A tryptophan, set in a helix beside a tyrosine and a valine, was the landmark of the site on the target, the bacterial small ribosomal subunit protein bS16. Nearby strands and loops added a mixture of hydrophobic and charged side chains. The binder was a miniprotein of 69 residues that met this surface with its second and third helices.

Target sequence: MSLVIRSSRMGKKGERKFRVVVKEKRSRRDGDSVEALGWYEKGKNGKKEIKLERYKYWLSVGAQPSSAVEKLINER

Starting binder sequence: HLEDLVEAARAASPSERALYLHLYGLREELERYEQAGASPEAIAEVRHQIRATMRTIRRFRERERRAQQ

This is the structural model for those sequences.
């Protein structure tokens, strides 16, 4: 299984804002994502906006979410 | 466009099939955007996703070829 759903840092250093993307596990390029699913902010009152239907679709076809993404989806 | 659907039907794994189906949808979206006169930024984003998806498919096929050797 080589598709993953991962977060990557976005915005300025220290802002703790992240994109959630679908990509190939061993891809090294930040811009080489297959689809962007949304974003989130870390922190107690952090906001998020995630395309849940697209997330579930990619899970159903074998993409593996990272621990950070799994925690994000399950937090609320 | 039909080539993407044929390849999806032949795919060895759910992930590869999903990639070809995604590519099919992106190419359809690109055509709609071009016909509607969408902004250059919107068109460029769809083309970027098409290229990224094609590269991902290539990587999958390369790994499958090596695994079969």
């Amino acid at each position: 299984m080589s598709l993953v759903i991962r977060s990557s840092r976005m915005g300025k250093k220290g802002e703790r804002k992240f994109r959630v993307v679908v990509k190939e596990k061993r891809s090294r390029r930040d811009g080489d994502s297959v689809e962007a699913l949304g974003w989130y902010e870390k922190g107690k009152n952090g906001k998020k906006e995630i395309k849940l239907e697209r997330y579930k679709y990619w899970l159903s076809v074998g993409a593996q979410p990272s621990s950070a993404v799994e925690k994000l989806i399950n937090e609320r | 466009h039909l080539e993407d659907l044929v390849e999806a039907a032949r795919a060895a794994s759910p992930s590869e099939r999903a990639l070809y189906l995604h590519l099919y949808g992106l190419r359809e979206e690109l055509e709609r955007y071009e016909q509607a006169g969408a902004s250059p930024e919107a068109i460029a984003e769809v083309r970027h996703q098409i290229r990224a998806t094609m590269r991902t498919i290539r990587r999958f096929r390369e790994r499958e070829r090596r695994a079969q050797q």

Nothing was assayed; all structures and effects on binding were computed predictions.

At the outset, binder helix 2 lay against the target's Trp58 and its neighbours Tyr57, Val61, Leu3 and Val34, while helix 3 faced the acidic Glu24 and Asp32. Each variant made one substitution in the current lead, initially the starting binder, and was compared with it.

## Tyrosine at position 19

The binder's Leu19, in helix 2, rested against target Leu3 and Val34. Given Leu19Tyr, the variant was expected to fall far short of the current lead in binding. No reliable bound structure emerged, so the cause could only be inferred: a long, rigid phenol probably did not fit a hydrophobic space that suited leucine.

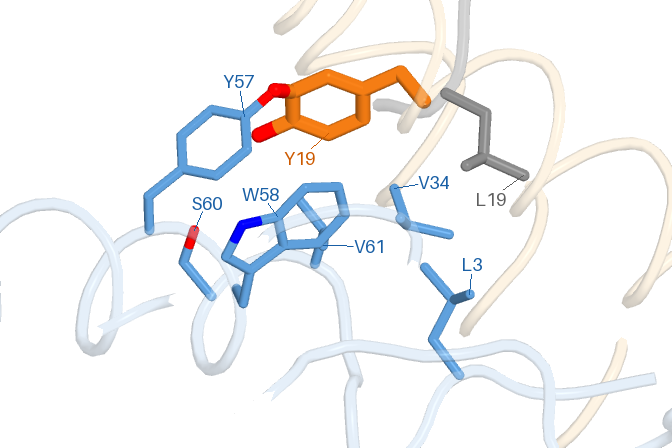
Leu19Tyr, with the old side chain in gray, the new one in orange, and target Leu3, Val34, Tyr57, Trp58 and Val61 in blue. These views use one predicted model apiece and draw its polar contacts as dashes; the text follows the consensus of the predictions, so the two can differ.

## Tyrosine at position 52

Ala52, in binder helix 3, touched target Asp32. Ala52Tyr was predicted to be affinity-neutral and was not kept. The ring reached target Lys23, Ser27, Asp32, Ser33 and Val34, with hydrogen bonds to Ser27 and the Glu24 backbone, while binder Thr56 lost its contact with Val34. That loss, or the cost of stripping water from polar groups, may have offset the added contacts.

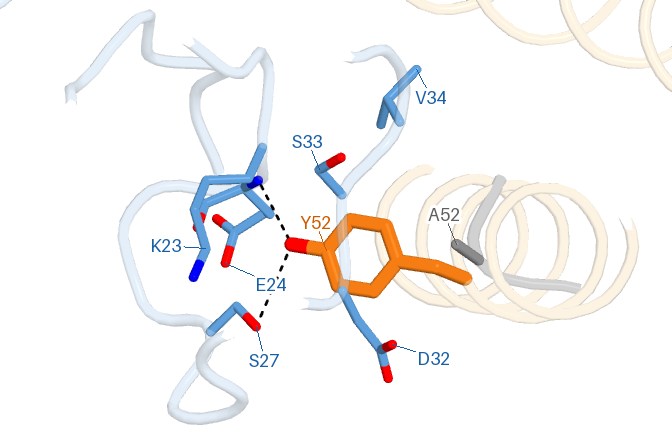
Ala52Tyr with target Lys23, Glu24, Ser27, Asp32, Ser33 and Val34.

## Lysine at position 59

The binder's Arg59, in helix 3, formed a salt bridge with target Asp32. Against the current lead, Arg59Lys likely tied on binding, and arginine stayed. Lysine only grazed target Met1 and Ser27; binder Ser15 also lost a hydrogen bond to the target's Val61 backbone, and binder Thr56 its contact with target Glu24. The bridge apparently contributed little, as is common for ion pairs near solvent.

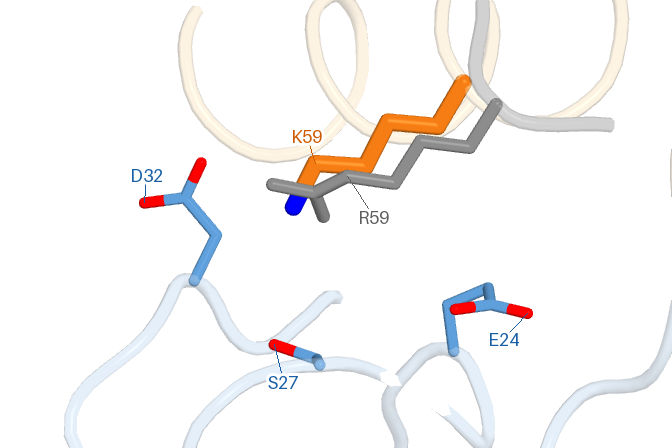
Arg59Lys with target Glu24, Ser27 and Asp32.

## Histidine at position 55

One turn earlier, binder Arg55 also paired with target Asp32. With Arg55His introduced, the predicted affinity held steady, and the current lead was unchanged. The shorter histidine made no lasting contact, but binder Arg59 gained a salt bridge to target Glu24. One ion pair may have compensated for the other.

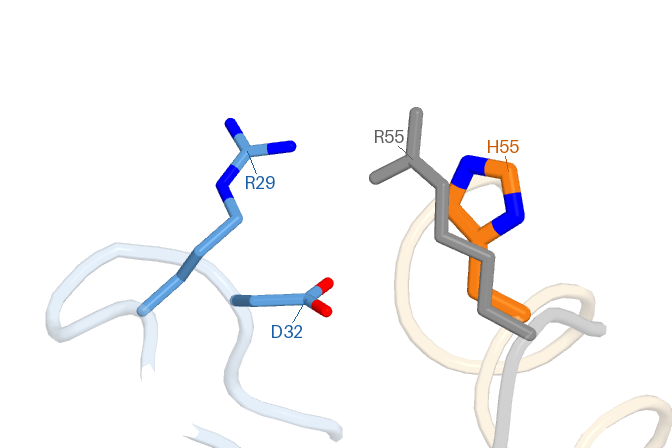
Arg55His with target Arg29 and Asp32.

## Tyrosine at position 56

Thr56, in binder helix 3, sat against target Glu24 and Val34. The call for Thr56Tyr was that predicted binding went sharply down. The complex could not be modelled with confidence. Plausibly the ring was too large for the space between the helix and the target's strands.

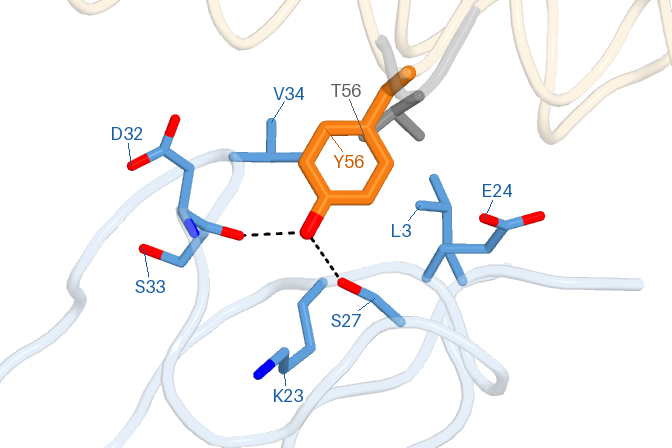
Thr56Tyr with target Leu3, Glu24, Asp32, Val34 and their neighbours.

## Tyrosine at position 14

Pro14, at the start of binder helix 2, leaned on target Val61. Given Pro14Tyr, the variant was expected to bind less well than the current lead. Its placement on the target was uncertain, leaving no new contacts to interpret. Proline is compact and suits the first turn of a helix, and tyrosine may have forfeited either advantage.

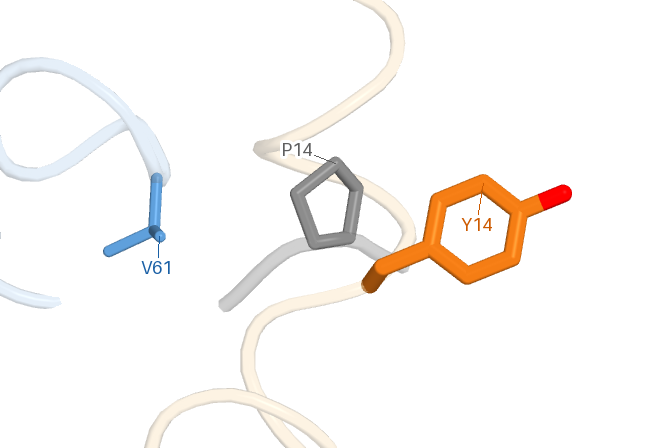
Pro14Tyr with target Val61.

## Glutamate at position 18

Ala18, in binder helix 2, nestled among target Tyr57, Trp58 and Val61. Ala18Glu was predicted to be affinity-reducing and was set aside. No dependable binding geometry was found. A larger, charged side chain would probably be both crowded and poorly hydrated against this largely nonpolar patch.

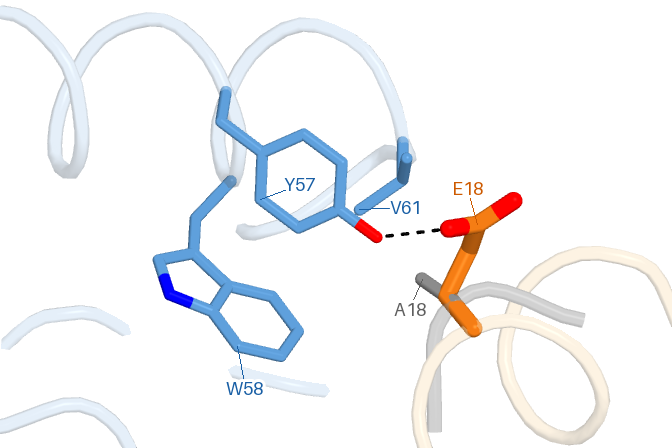
Ala18Glu with target Tyr57, Trp58 and Val61.

## Glycine at position 18

The same alanine presented just a methyl group to target Tyr57, Trp58 and Val61. Against the current lead, Ala18Gly likely won on binding by a wide margin, and it was carried forward. The Gly18 backbone formed a hydrogen bond to target Tyr57, and binder His22 gained one to target Arg54.

Glycine usually destabilizes a helix, but here removing the methyl may have let the two proteins settle closer together. The predicted order of glycine, then alanine, then glutamate was consistent with a position that had little room for any side chain.

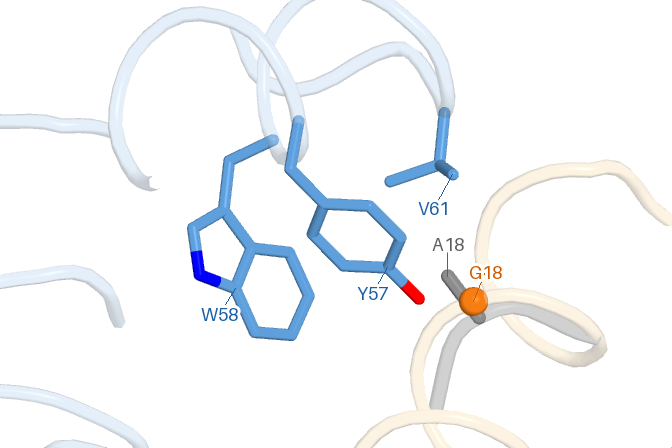
Ala18Gly with target Tyr57, Trp58 and Val61.

## Threonine at position 15

Ser15, in binder helix 2, touched target Leu3 and hydrogen-bonded to the Val61 backbone through both its hydroxyl and its own backbone. With Ser15Thr introduced, the computed affinity stayed level, so serine remained. Threonine kept the Leu3 contact and the side-chain bond, but not the bond between backbones. Binder Pro14 and Leu19 lost contact with target Val61 and Val34, respectively. The contacts did not explain why these losses cost so little.

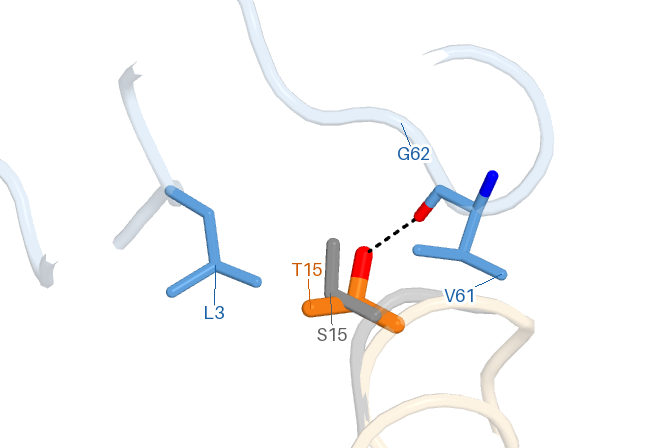
Ser15Thr with target Leu3, Val61 and Gly62.

## Asparagine at position 56

Binder Thr56 still lay against target Glu24 and Val34. For Thr56Asn, the prediction was a steep drop in binding, with no trustworthy structure of the complex. Asparagine is close to threonine in size, so bulk alone could not account for both this result and that of tyrosine. The position seemed to need threonine's compact, branched shape, perhaps with its methyl group against Val34.

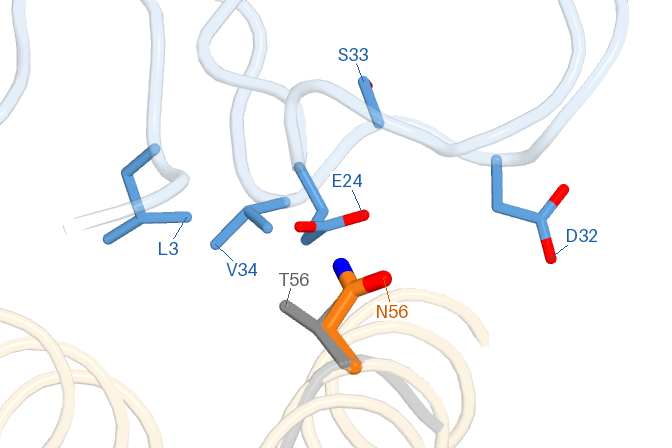
Thr56Asn with target Leu3, Glu24, Asp32, Ser33 and Val34.

## Tryptophan at position 48

His48, in binder helix 3, touched Gly31 in a target loop and hydrogen-bonded to its backbone. Given His48Trp, the variant was expected to equal the current lead in binding, and it was not adopted. The indole gave up the Gly31 interactions and merely brushed target Asp32 and Ser33. This suggested that the original hydrogen bond was worth little more than one to water.

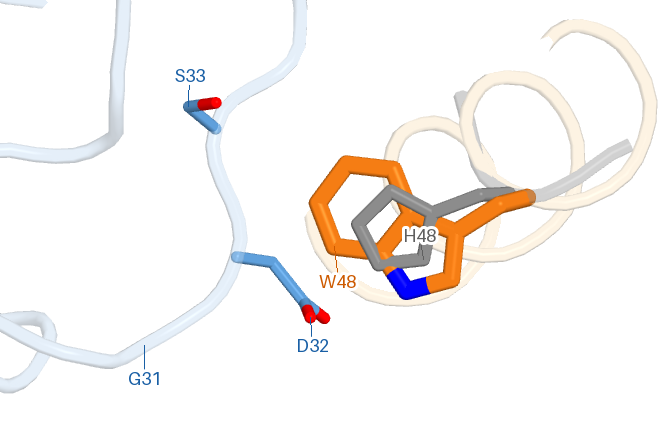
His48Trp with target Gly31, Asp32 and Ser33.

## Alanine at position 63

Arg63, late in binder helix 3, touched target Met1 and formed a salt bridge with Glu24, but also lay near the target's positively charged Arg26. Arg63Ala was predicted to be affinity-enhancing and joined Ala18Gly in the current lead. Alanine kept the Met1 contact and binder Arg59 gained one, while binder Thr56 lost touch with Glu24. Relief of the repulsion from Arg26 probably outweighed the lost bridge, a reminder to judge a charge by all of its neighbours.

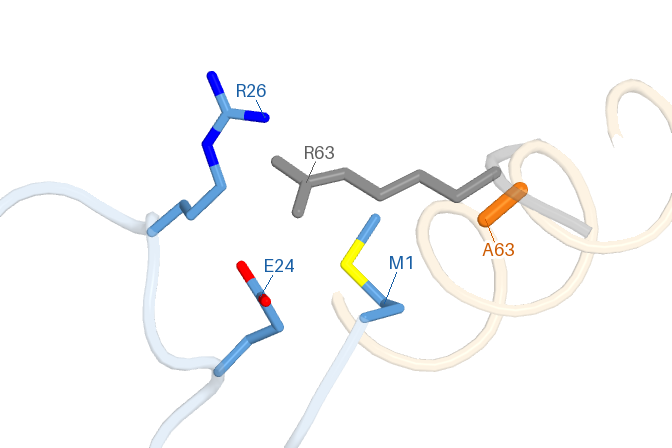
Arg63Ala with target Met1, Glu24 and Arg26.

## Phenylalanine at position 49

Gln49, in binder helix 3, made only glancing contact with target Val34 and Glu35. Against the current lead, Gln49Phe likely won on binding, and this variant took its place. The phenyl ring lay along target Ser33, Val34 and Glu35. It presumably covered surface that glutamine had left loosely filled, and it did so without displacing other contacts.

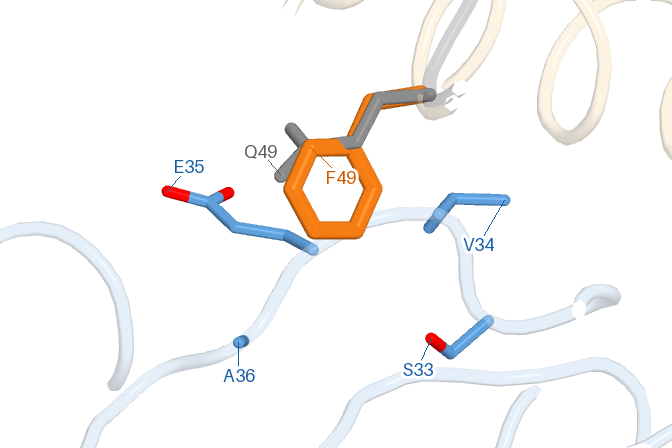
Gln49Phe with target Ser33, Val34, Glu35 and Ala36.

## Tyrosine at position 21

Leu21, in binder helix 2, scarcely reached target Tyr57. With Leu21Tyr introduced, the modelled affinity was essentially unchanged, and leucine was retained. The new ring came no closer to a firm contact with Tyr57, and binder Phe60 lost its contact with target Glu24. The position appeared too peripheral for the two tyrosines to stack.

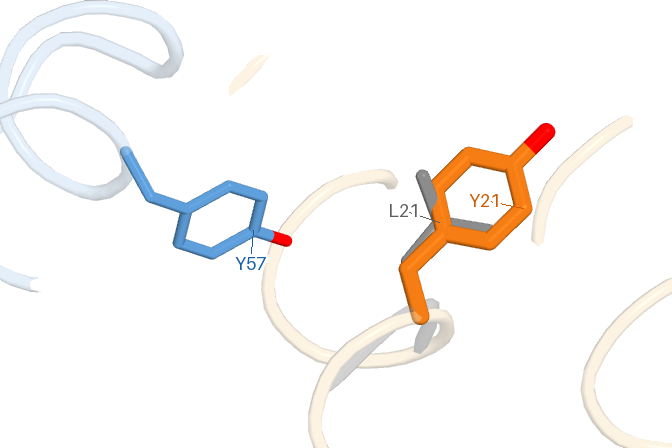
Leu21Tyr with target Tyr57.

## Glutamate at position 54

Met54, in binder helix 3, had no persistent contact with the target. The call for Met54Glu was that predicted binding stayed flat, and the substitution was left out. Glutamate found no partner either. Even a new charge was tolerated, most likely because the position lay outside the interface.

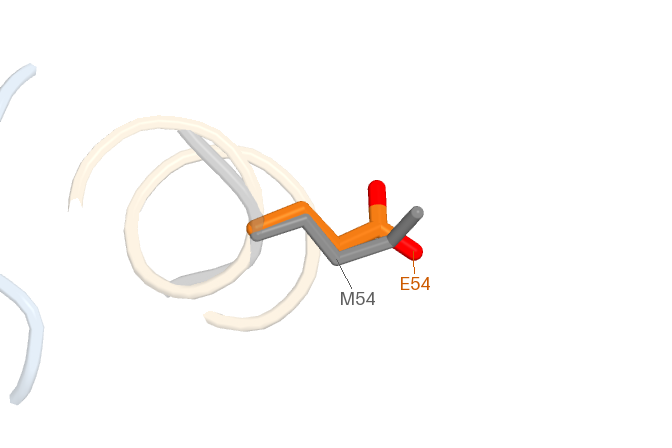
Met54Glu, with no target residue near enough to be drawn.

## Phenylalanine at position 21

Binder Leu21 remained at the fringe of target Tyr57. Given Leu21Phe, the variant was expected to match the current lead in binding and did not replace it. Phenylalanine also just skimmed Tyr57. The similar showing of leucine, tyrosine and phenylalanine implied that neither a ring nor a hydroxyl had much to engage here.

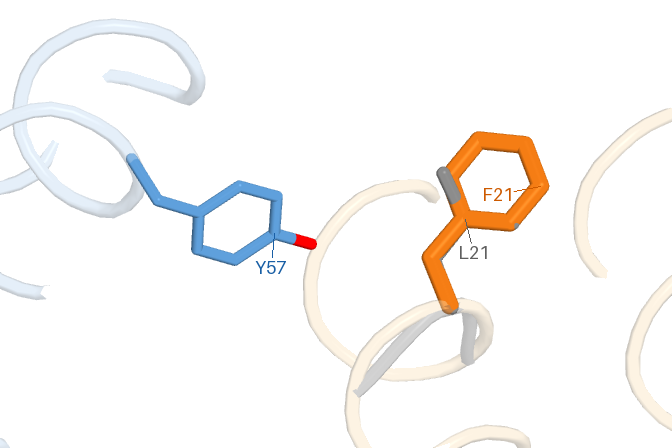
Leu21Phe with target Tyr57.

## Glutamate at position 15

Binder Ser15 still contacted target Leu3 and held the Val61 backbone through side-chain and main-chain hydrogen bonds. Ser15Glu was predicted to be affinity-neutral, and serine again stayed. Glutamate kept the Leu3 contact and the bond between backbones but lost the side-chain bond. Since threonine had tolerated the opposite loss, neither bond seemed essential on its own.

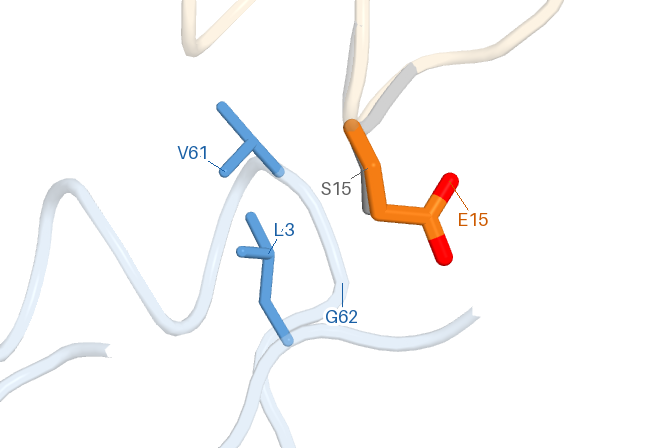
Ser15Glu with target Leu3, Val61 and Gly62.

## The final design and the site's preferences

The best design of the series was Ala18Gly + Gln49Phe + Arg63Ala. It was predicted to bind far better than the starting binder, and its interface was modelled with confidence.

Final binder sequence: HLEDLVEAARAASPSERGLYLHLYGLREELERYEQAGASPEAIAEVRHFIRATMRTIRRFREAERRAQQ

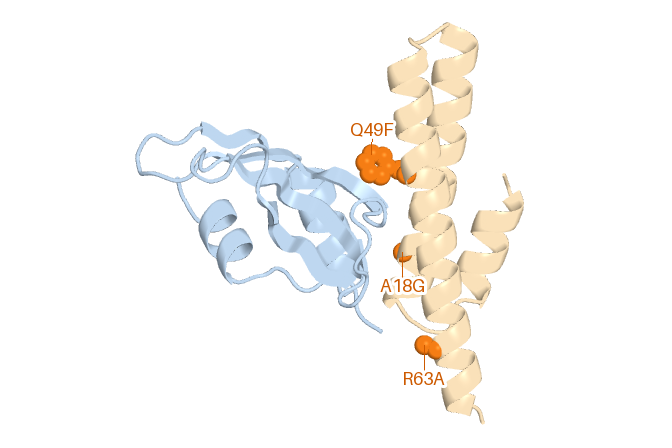
The whole final complex, with the target in pale blue, the binder in pale orange and the substitutions Ala18Gly + Gln49Phe + Arg63Ala as orange spheres.

Along binder helix 2, the predictions favored a close fit with little bulk: glycine at 18 against target Tyr57, proline at 14 on target Val61, and leucine at 19 among target Leu3, Val34 and Trp58. Binder His22 engaged target Val34, Glu35, Arg54 and Trp58, although it was never varied.

Along helix 3, they favored an aromatic ring at 49, as phenylalanine, over the target's Ser33 to Glu35, a compact threonine at 56 on target Val34, and a small, uncharged residue at 63 near target Met1 and Arg26. Binder Phe60, also never varied, covered target Met1, Ser2, Leu3 and Glu24. Binder positions 15, 21, 48, 52, 54, 55 and 59 accepted the substitutions tried, without predicted gain.

The choices the predictions disfavored were tyrosine at binder positions 14, 19 or 56, asparagine at 56, glutamate or even alanine at 18, and arginine at 63, where it brought a positive charge close to the target's Arg26.